# Redesigning a small helical binder for a halocyanin-like protein, one mutant at a time

The target is a halocyanin-like protein from *Salinibacter ruber*; the sequence used here may be one domain of it.

Target sequence: MHRSMHAMMHGEASRQTGGTTDDGGSDDVDLEAQTEQWLGRTAGFETIDDRTGESEVVVEVGGGSGLTYAPAAVRVDPGTTIRWVWTGRGGLHDVAFVSAEISTSLHGEQGAEYTYTFAEPGEYRYECTPHAPVGMRGVVIVEENGR

Starting binder, 67 residues: MKNLSKKSKEEQEKFIKKIARYIEELKQLLSYAENTNDEEDKKEFYKAMKKVFKEMVKEIKKFLKSQ

Predicted structure:
């Protein structure tokens, strides 16, 4: 089911909650809350790791106990390259982007790498195909200057 | 692929170990699928098994053609 993560796919329906609210409606749709919902089962996630200003950011595939991306959530500028590096722990992993239908091959060996340079602002949710149901998810947040 | 004499014993052993990783992952995914009551999670585990199996077959074909 390509839509098994539909409720988490950019949260488009949940962002469109209905009319105006008279208080913290903007807080209900803020980036941190959306990220917490996507990563709700992800061990070790606490906050979005701000990496704006860096030209390249390394994300471990198979971090922690072996079933995480580390860091799981990163914020970067447009033009930043993310380098996913497999640790060799946790079995076979990939990096599968939910909305773009793009995924890496599966790797289990330490030192496998995948790179991608994010040119456009947006929220790019991804997961490990074998391990998404047990919480192995990540997100790259590409900002529109100066966040 | 019929020219297998070019492959060393070490290369064959590495290939077998690689395939064993795919088999172990398939076994784990099947266990997850059999032990959940969530139908959506079960479908995701079977989808993952399909990808693991497909990539295992790709690795086997690559090994047999690498002569």
């Amino acid at each position: 089911m390509h839509r098994s993560m539909h409720a988490m796919m950019h949260g488009e329906a949940s962002r469109q909650t209905g009319g105006t609210t008279d208080d913290g409606g903007s807080d209900d749709v803020d980036l941190e809350a959306q990220t917490e919902q996507w990563l709700g089962r992800t061990a070790g996630f606490e906050t979005i790791d701000d990496r704006t200003g860096e030209s390249e950011v390394v994300v471990e595939v198979g971090g922690g106990s072996g079933l995480t991306y580390a860091p799981a959530a990163v914020r970067v500028d447009p033009g930043t390259t993310i380098r996913w590096v497999w640790t060799g722990r946790g079995g076979l992993h990939d990096v599968a982007f939910v909305s773009a239908e793009i995924s890496t091959s599966l790797h289990g060996e330490q030192g496998a790498e995948y790179t991608y340079t994010f040119a456009e602002p947006g929220e790019y949710r991804y997961e490990c195909t074998p391990h998404a149901p047990v919480g192995m998810r990540g997100v790259v947040i590409v900002e529109e200057n100066g966040r | 692929m019929k020219n297998l004499s070019k492959k060393s014993k070490e290369e064959q052993e590495k290939f077998i170990k690689k395939i064993a990783r795919y088999i172990e992952e398939l076994k784990q995914l099947l266990s997850y699928a059999e032990n959940t009551n969530d139908e959506e999670d079960k479908k995701e585990f079977y989808k993952a098994m399909k990808k693991v199996f497909k990539e295992m077959v790709k690795e086997i074909k690559k090994f047999l053609k690498s002569q």

The structures and the binding effects described below are plausible, but all of them are computed predictions, and none has been measured.

1. The first mutant carried a single swap in the starting design, V to H at position 52. V52 sits on the binder's second helix, where its small nonpolar side chain rested against the target's L106. The swap was predicted to weaken binding, so the starting design remained the parent. The model gave no reliable placement for H52, so its new contacts can't be read. Histidine is bulkier and more polar than valine, which may suit the space beside a leucine less well.

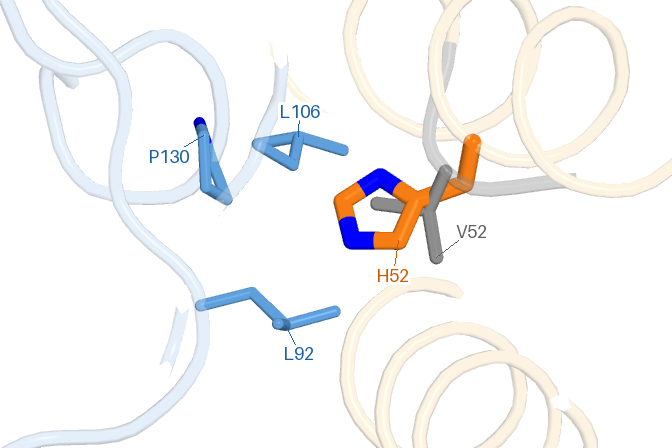
Close-up of V to H at position 52, with the old side chain in gray, the new one in orange and the target's L92, L106 and P130 in blue. In every panel, a dashed line is a polar contact in that particular model; some don't hold up in repeat predictions, and the text doesn't count them.

2. Two neighbors on the binder's first helix changed together: R to F at position 21 and Y to E at position 22. In the parent, R21 lay against the target's G108 and E109, while Y22 covered L92. Together the swaps were predicted to weaken binding by a large margin, and the parent was kept. Neither new side chain could be placed with confidence. One plausible problem is E22, which puts a negative charge where an aromatic ring had met a leucine, but the pair was never separated.

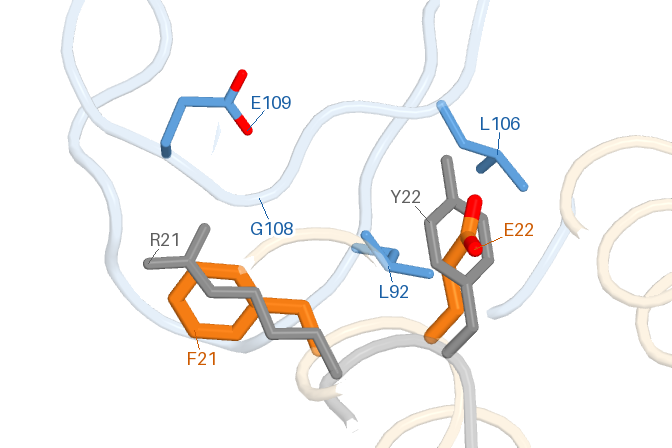
Close-up of R to F at position 21 and Y to E at position 22, with the target's L92, L106, G108 and E109.

3. The next mutant combined E to R at position 25 with D to E at position 41. E25, on helix 1, touched the target's L92 and P130 and hydrogen-bonded to H131 and to the backbone of L92. D41, on helix 2, formed a salt bridge with the target's R41. Binding was predicted to be far weaker, and the parent stood. The new contacts were too uncertain to interpret. Arginine is longer than glutamate and still charged, so it may sit poorly beside L92 and P130; what E41 contributed is unknown.

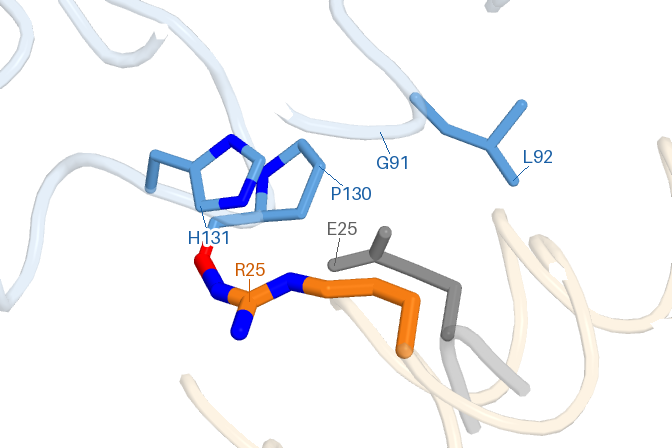
Close-up of E to R at position 25, with the target's G91, L92, P130 and H131.

4. Here R to H at position 21 was paired with L to I at position 29, both on helix 1. R21 touched the target's G108 and E109, and L29 rested on P130. This mutant was predicted to weaken binding, though less severely than the previous two, and it was not carried forward. H21 now met L92 instead of G108 and E109, while I29 kept its contact with P130. The contacts don't settle which swap mattered, or why.

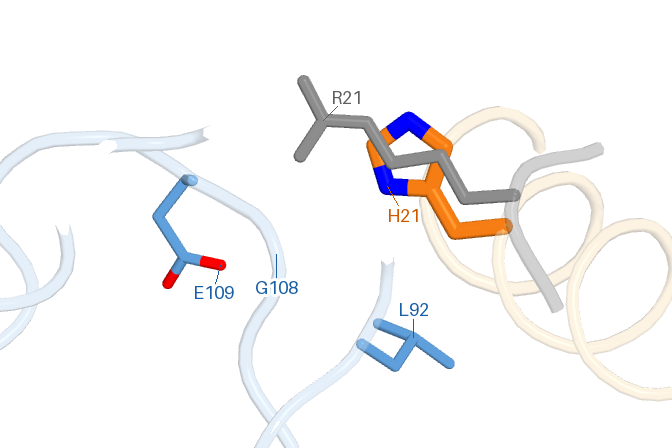
Close-up of R to H at position 21, with the target's L92, G108 and E109.

5. Two nonpolar residues were exchanged for larger or longer ones: L to F at position 29 and V to L at position 52. L29 had been seated on the target's P130 from helix 1, and V52 on L106 from helix 2. The pair was predicted to weaken binding greatly, leaving the parent unchanged. No dependable contacts emerged for either new residue. Both swaps kept the nonpolar character, so extra bulk is a reasonable suspect, though at which position remains open.

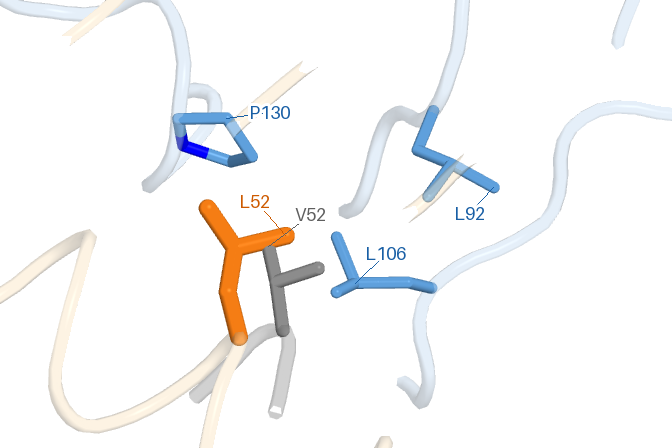
Close-up of V to L at position 52, with the target's L92, L106 and P130.

6. Attention moved to the start of helix 2 with E to D at position 40. E40 had no lasting contact with the target, and the swap shortened its side chain while keeping the negative charge. Predicted binding was essentially unchanged, and the parent was retained. D40 made no lasting contact either, which fits a position that takes little part in the interface.

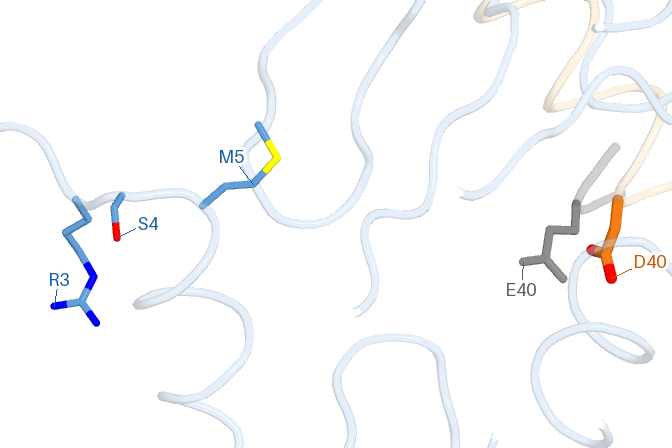
Close-up of E to D at position 40, with the target's R3, S4 and M5.

7. The same position was tried again, this time E to S at position 40. This swap removed the negative charge altogether, from a residue that still had no steady partner on the target. No meaningful difference in binding was predicted, and the parent stayed in place. S40 was also without a steady contact. It appears that neither the charge nor the length of the side chain matters much here.

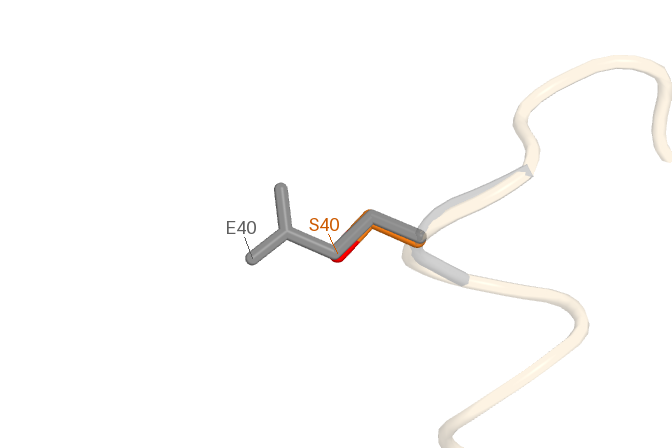
Close-up of E to S at position 40, with the old binder laid onto the new pose and no target residue close enough to be drawn.

8. Position 25 returned with a different replacement, E to L, alongside D to S at position 38. E25 still had its contacts with the target's L92 and P130 and its hydrogen bonds to H131 and the L92 backbone. D38, in the loop between the helices, touched nothing steadily. The pair was predicted to strengthen binding, and this mutant became the new parent. L25 gave up the hydrogen bonds but lay against L92, P130 and H131. A nonpolar side chain probably suits L92 and P130 better than a charged one. S38 gained no steady contact, which points toward L25 as the cause without proving it.

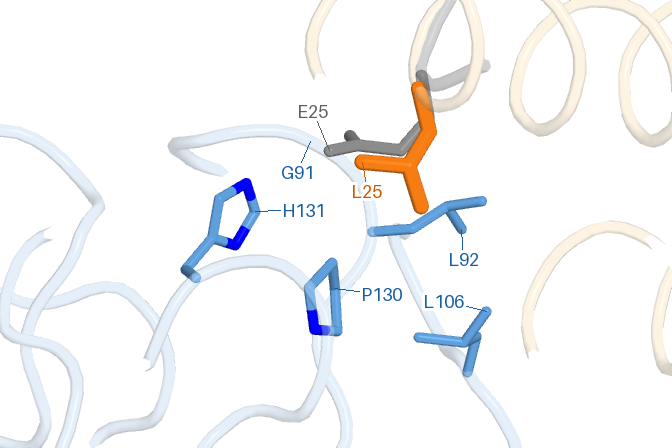
Close-up of E to L at position 25, with the target's G91, L92, L106, P130 and H131.

9. Built on that new parent, the next mutant had one swap, Q to H at position 28. Q28 lies on helix 1, one turn along from L25, and hydrogen-bonded to the target's H131. The swap was predicted to weaken binding sharply and was dropped. H28 had no steady contact with the target. Losing the hydrogen bond to H131 is the clearest likely reason, since histidine, although polar, did not replace it.

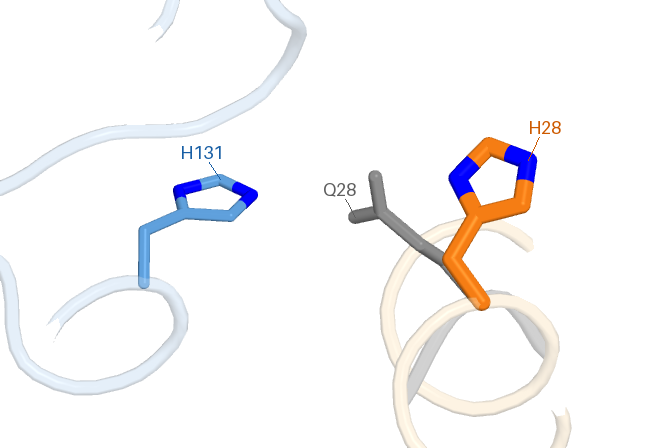
Close-up of Q to H at position 28, with the target's H131.

10. On helix 2, E to Q at position 44 was tested alone. E44 had rested against the target's P133. The swap, which trades a negative charge for a neutral amide of nearly the same size, was predicted to strengthen binding by a large margin, and the mutant became the parent. Q44 kept P133 and added hydrogen bonds to E127 and to the backbone of T129. Nearby, D41 now touched P133, and K51 reached L106 and the backbone of T104, while F45 lost V134. A neutral side chain likely sits more easily beside the negatively charged E127 than glutamate does.

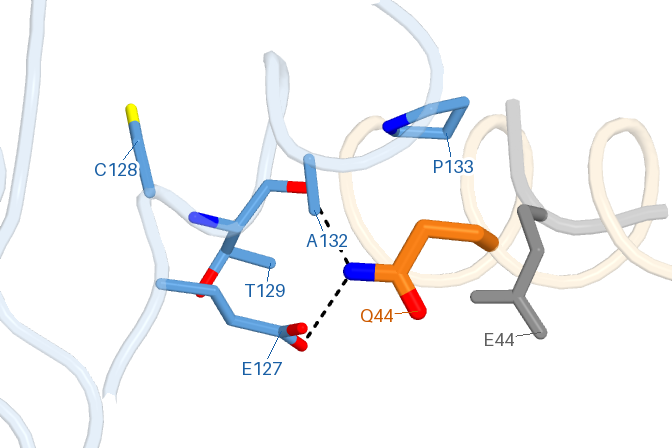
Close-up of E to Q at position 44, with the target's E127, C128, T129, A132 and P133.

11. One turn further along helix 2, the swap was A to T at position 48. A48 is a small residue tucked against the target's T129 and P130. Predicted binding became much weaker, and the parent held. T48 kept P130 but lost T129, and the disturbance spread: Q44 lost both of its hydrogen bonds, and D41 lost P133. Threonine is larger than alanine, so it may have held the helix slightly away from this surface.

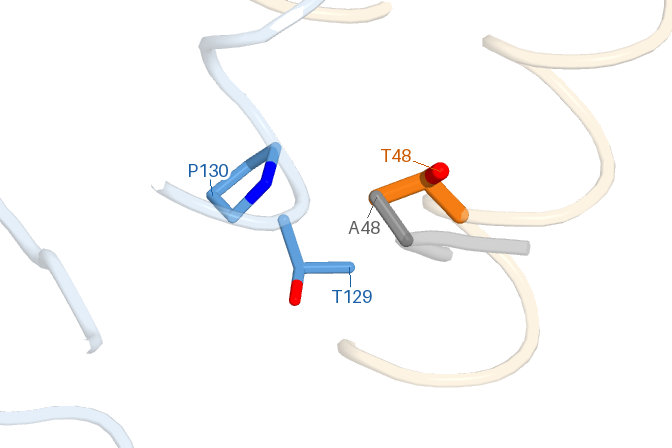
Close-up of A to T at position 48, with the target's T129 and P130.

12. This mutant joined F to V at position 45 with E to L at position 55, both on helix 2. F45 lay on the target's P133, while E55 touched S105 and L106 and hydrogen-bonded to the L106 backbone. Together they were predicted to weaken binding greatly, and the parent was kept. The whole binder shifted. V45 still met P133 and L55 still met L106, but the hydrogen bonds from E55 and Q44 were gone. Their loss may explain the result, though the two swaps can't be judged separately.

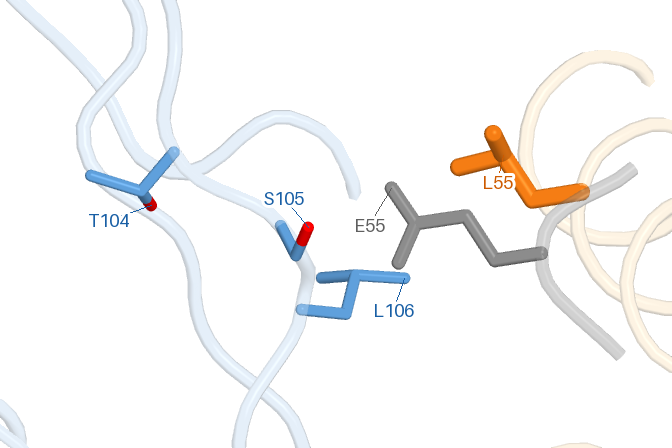
Close-up of E to L at position 55, with the target's T104, S105 and L106.

13. Position 52 came up for a third time, now as V to A. V52 was still in contact with the target's L106. The smaller side chain was predicted to strengthen binding, and this mutant became the parent. A52 itself made only slight contact with L106, but Y22 now reached that leucine and K47 touched T129. Taking away bulk at position 52 may have let the helices settle closer, giving neighboring residues more to do.

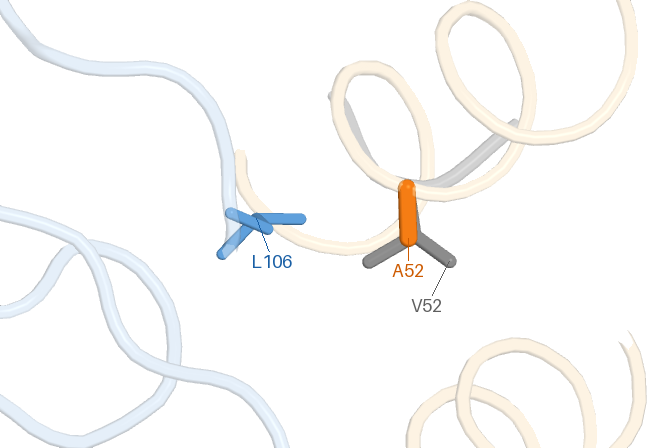
Close-up of V to A at position 52, with the target's L106.

14. Two swaps on different helices were combined: R to E at position 21 and A to N at position 48. In this parent R21 touched the target's L92 and G108, and A48 lay against T129 and P130. The mutant was predicted to bind far more weakly and was set aside. E21 kept L92 but sat near E109, a negative charge facing another. N48 hydrogen-bonded to the backbone of T129 and P130, yet Q44 lost its own hydrogen bonds. Charge repulsion and added bulk are both plausible causes, and they can't be told apart here.

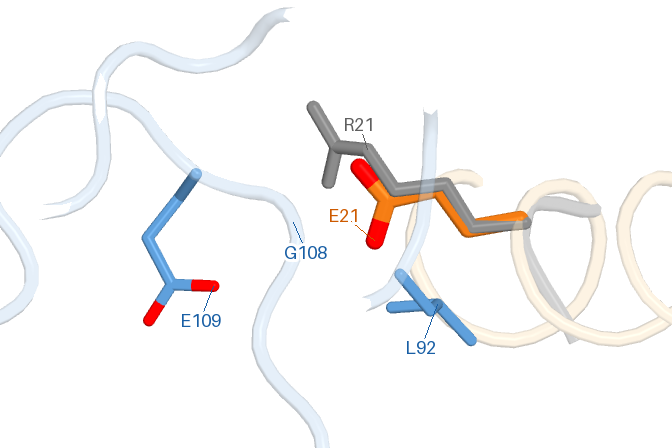
Close-up of R to E at position 21, with the target's L92, G108 and E109.

15. The single swap K to R at position 51 preserved the positive charge. K51, on helix 2, had a salt bridge with the target's D94, hydrogen bonds to S103 and the backbone of T104, and contact with L106. Even so, the swap was predicted to weaken binding by a wide margin, and the parent remained. R51 kept D94 and gained a hydrogen bond to T129, but lost S103, T104 and L106. Y22, K47 and E55 each lost a contact too. Arginine's larger head group probably fits this crowded spot less well.

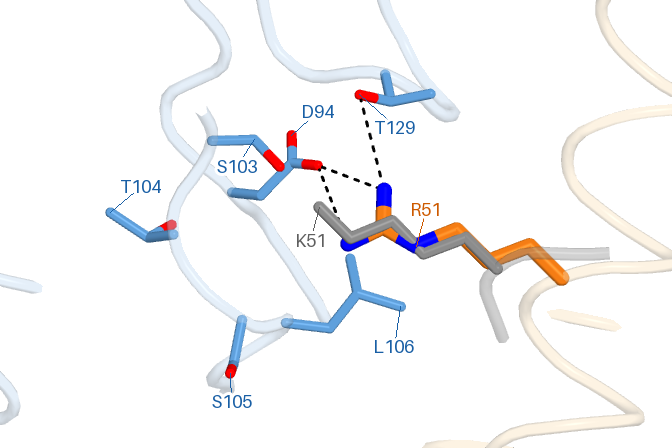
Close-up of K to R at position 51, with the target's D94, S103, T104, S105, L106 and T129.

16. At the start of helix 2, D to N at position 41 removed a negative charge. The binder's D41 formed a salt bridge with the target's R41 and also touched P133. Predicted binding hardly moved, and the parent was not replaced. N41 held on to P133 without the salt bridge, which suggests that this charge pair contributes little in the model.

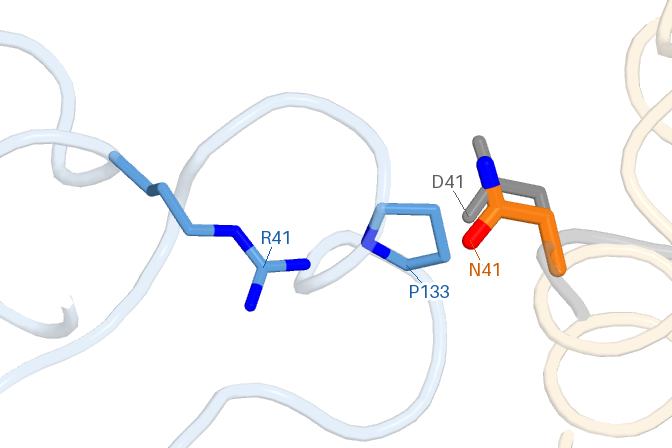
Close-up of D to N at position 41, with the target's R41 and P133.

17. The last mutant had R to Q at position 21, a neutral polar residue in place of a positive one. R21 lay against the target's L92 and G108. The swap was predicted to leave binding about the same, so the parent carried through. Q21 kept L92 and lost G108, while L25 picked up a contact with L106. That small exchange is consistent with a position where the positive charge is not essential.

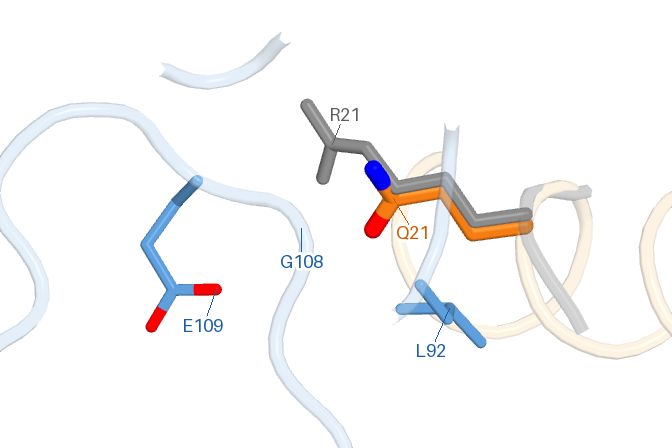
Close-up of R to Q at position 21, with the target's L92, G108 and E109.

The best design overall is therefore the mutant from trial 13, which carries E25L, D38S, E44Q and V52A and is predicted to bind far more strongly than the starting design.

Final binder: MKNLSKKSKEEQEKFIKKIARYIELLKQLLSYAENTNSEEDKKQFYKAMKKAFKEMVKEIKKFLKSQ

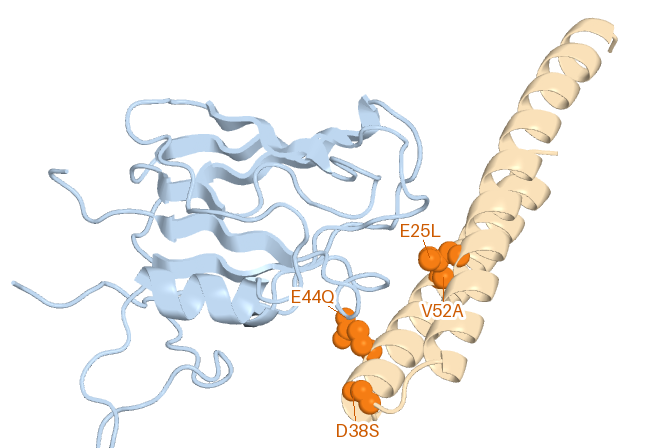
The whole final complex, with the target in pale blue, the binder in pale orange and the side chains that differ from the start as orange spheres.

**What this target wants from a binder**

The predictions favor two helices laid closely over the target's loops, with nonpolar contacts at the center and a few well-placed polar ones around them. On helix 1, position 25 seems to want a nonpolar side chain such as leucine against L92 and P130, although that swap came with another. Q28 should stay, for its hydrogen bond to H131. Y22 and L29 are best left alone, since mutants that changed them did worse, but always in company with a second swap.

On helix 2, position 44 gives the clearest lesson: a neutral glutamine, able to hydrogen-bond near E127 and T129, is strongly preferred over glutamate. Position 48 needs to stay small; threonine alone cost a great deal, and asparagine did no better in a pair. Position 52 also favors a small residue, with alanine predicted better than valine. Position 51 wants lysine specifically, because arginine kept the charge and the salt bridge to D94 yet lost much else. F45 and E55 look worth keeping, though they were only changed together.

Some positions are forgiving. Position 40 accepted every swap tried, position 41 did not need its charge, and position 21 tolerated glutamine. Glutamate at 21 is a poorer bet, as it sits close to E109. Above all, the predictions advise against adding bulk where helix 2 lies close to the target, and against counting new hydrogen bonds as gains without checking what the neighbors lose.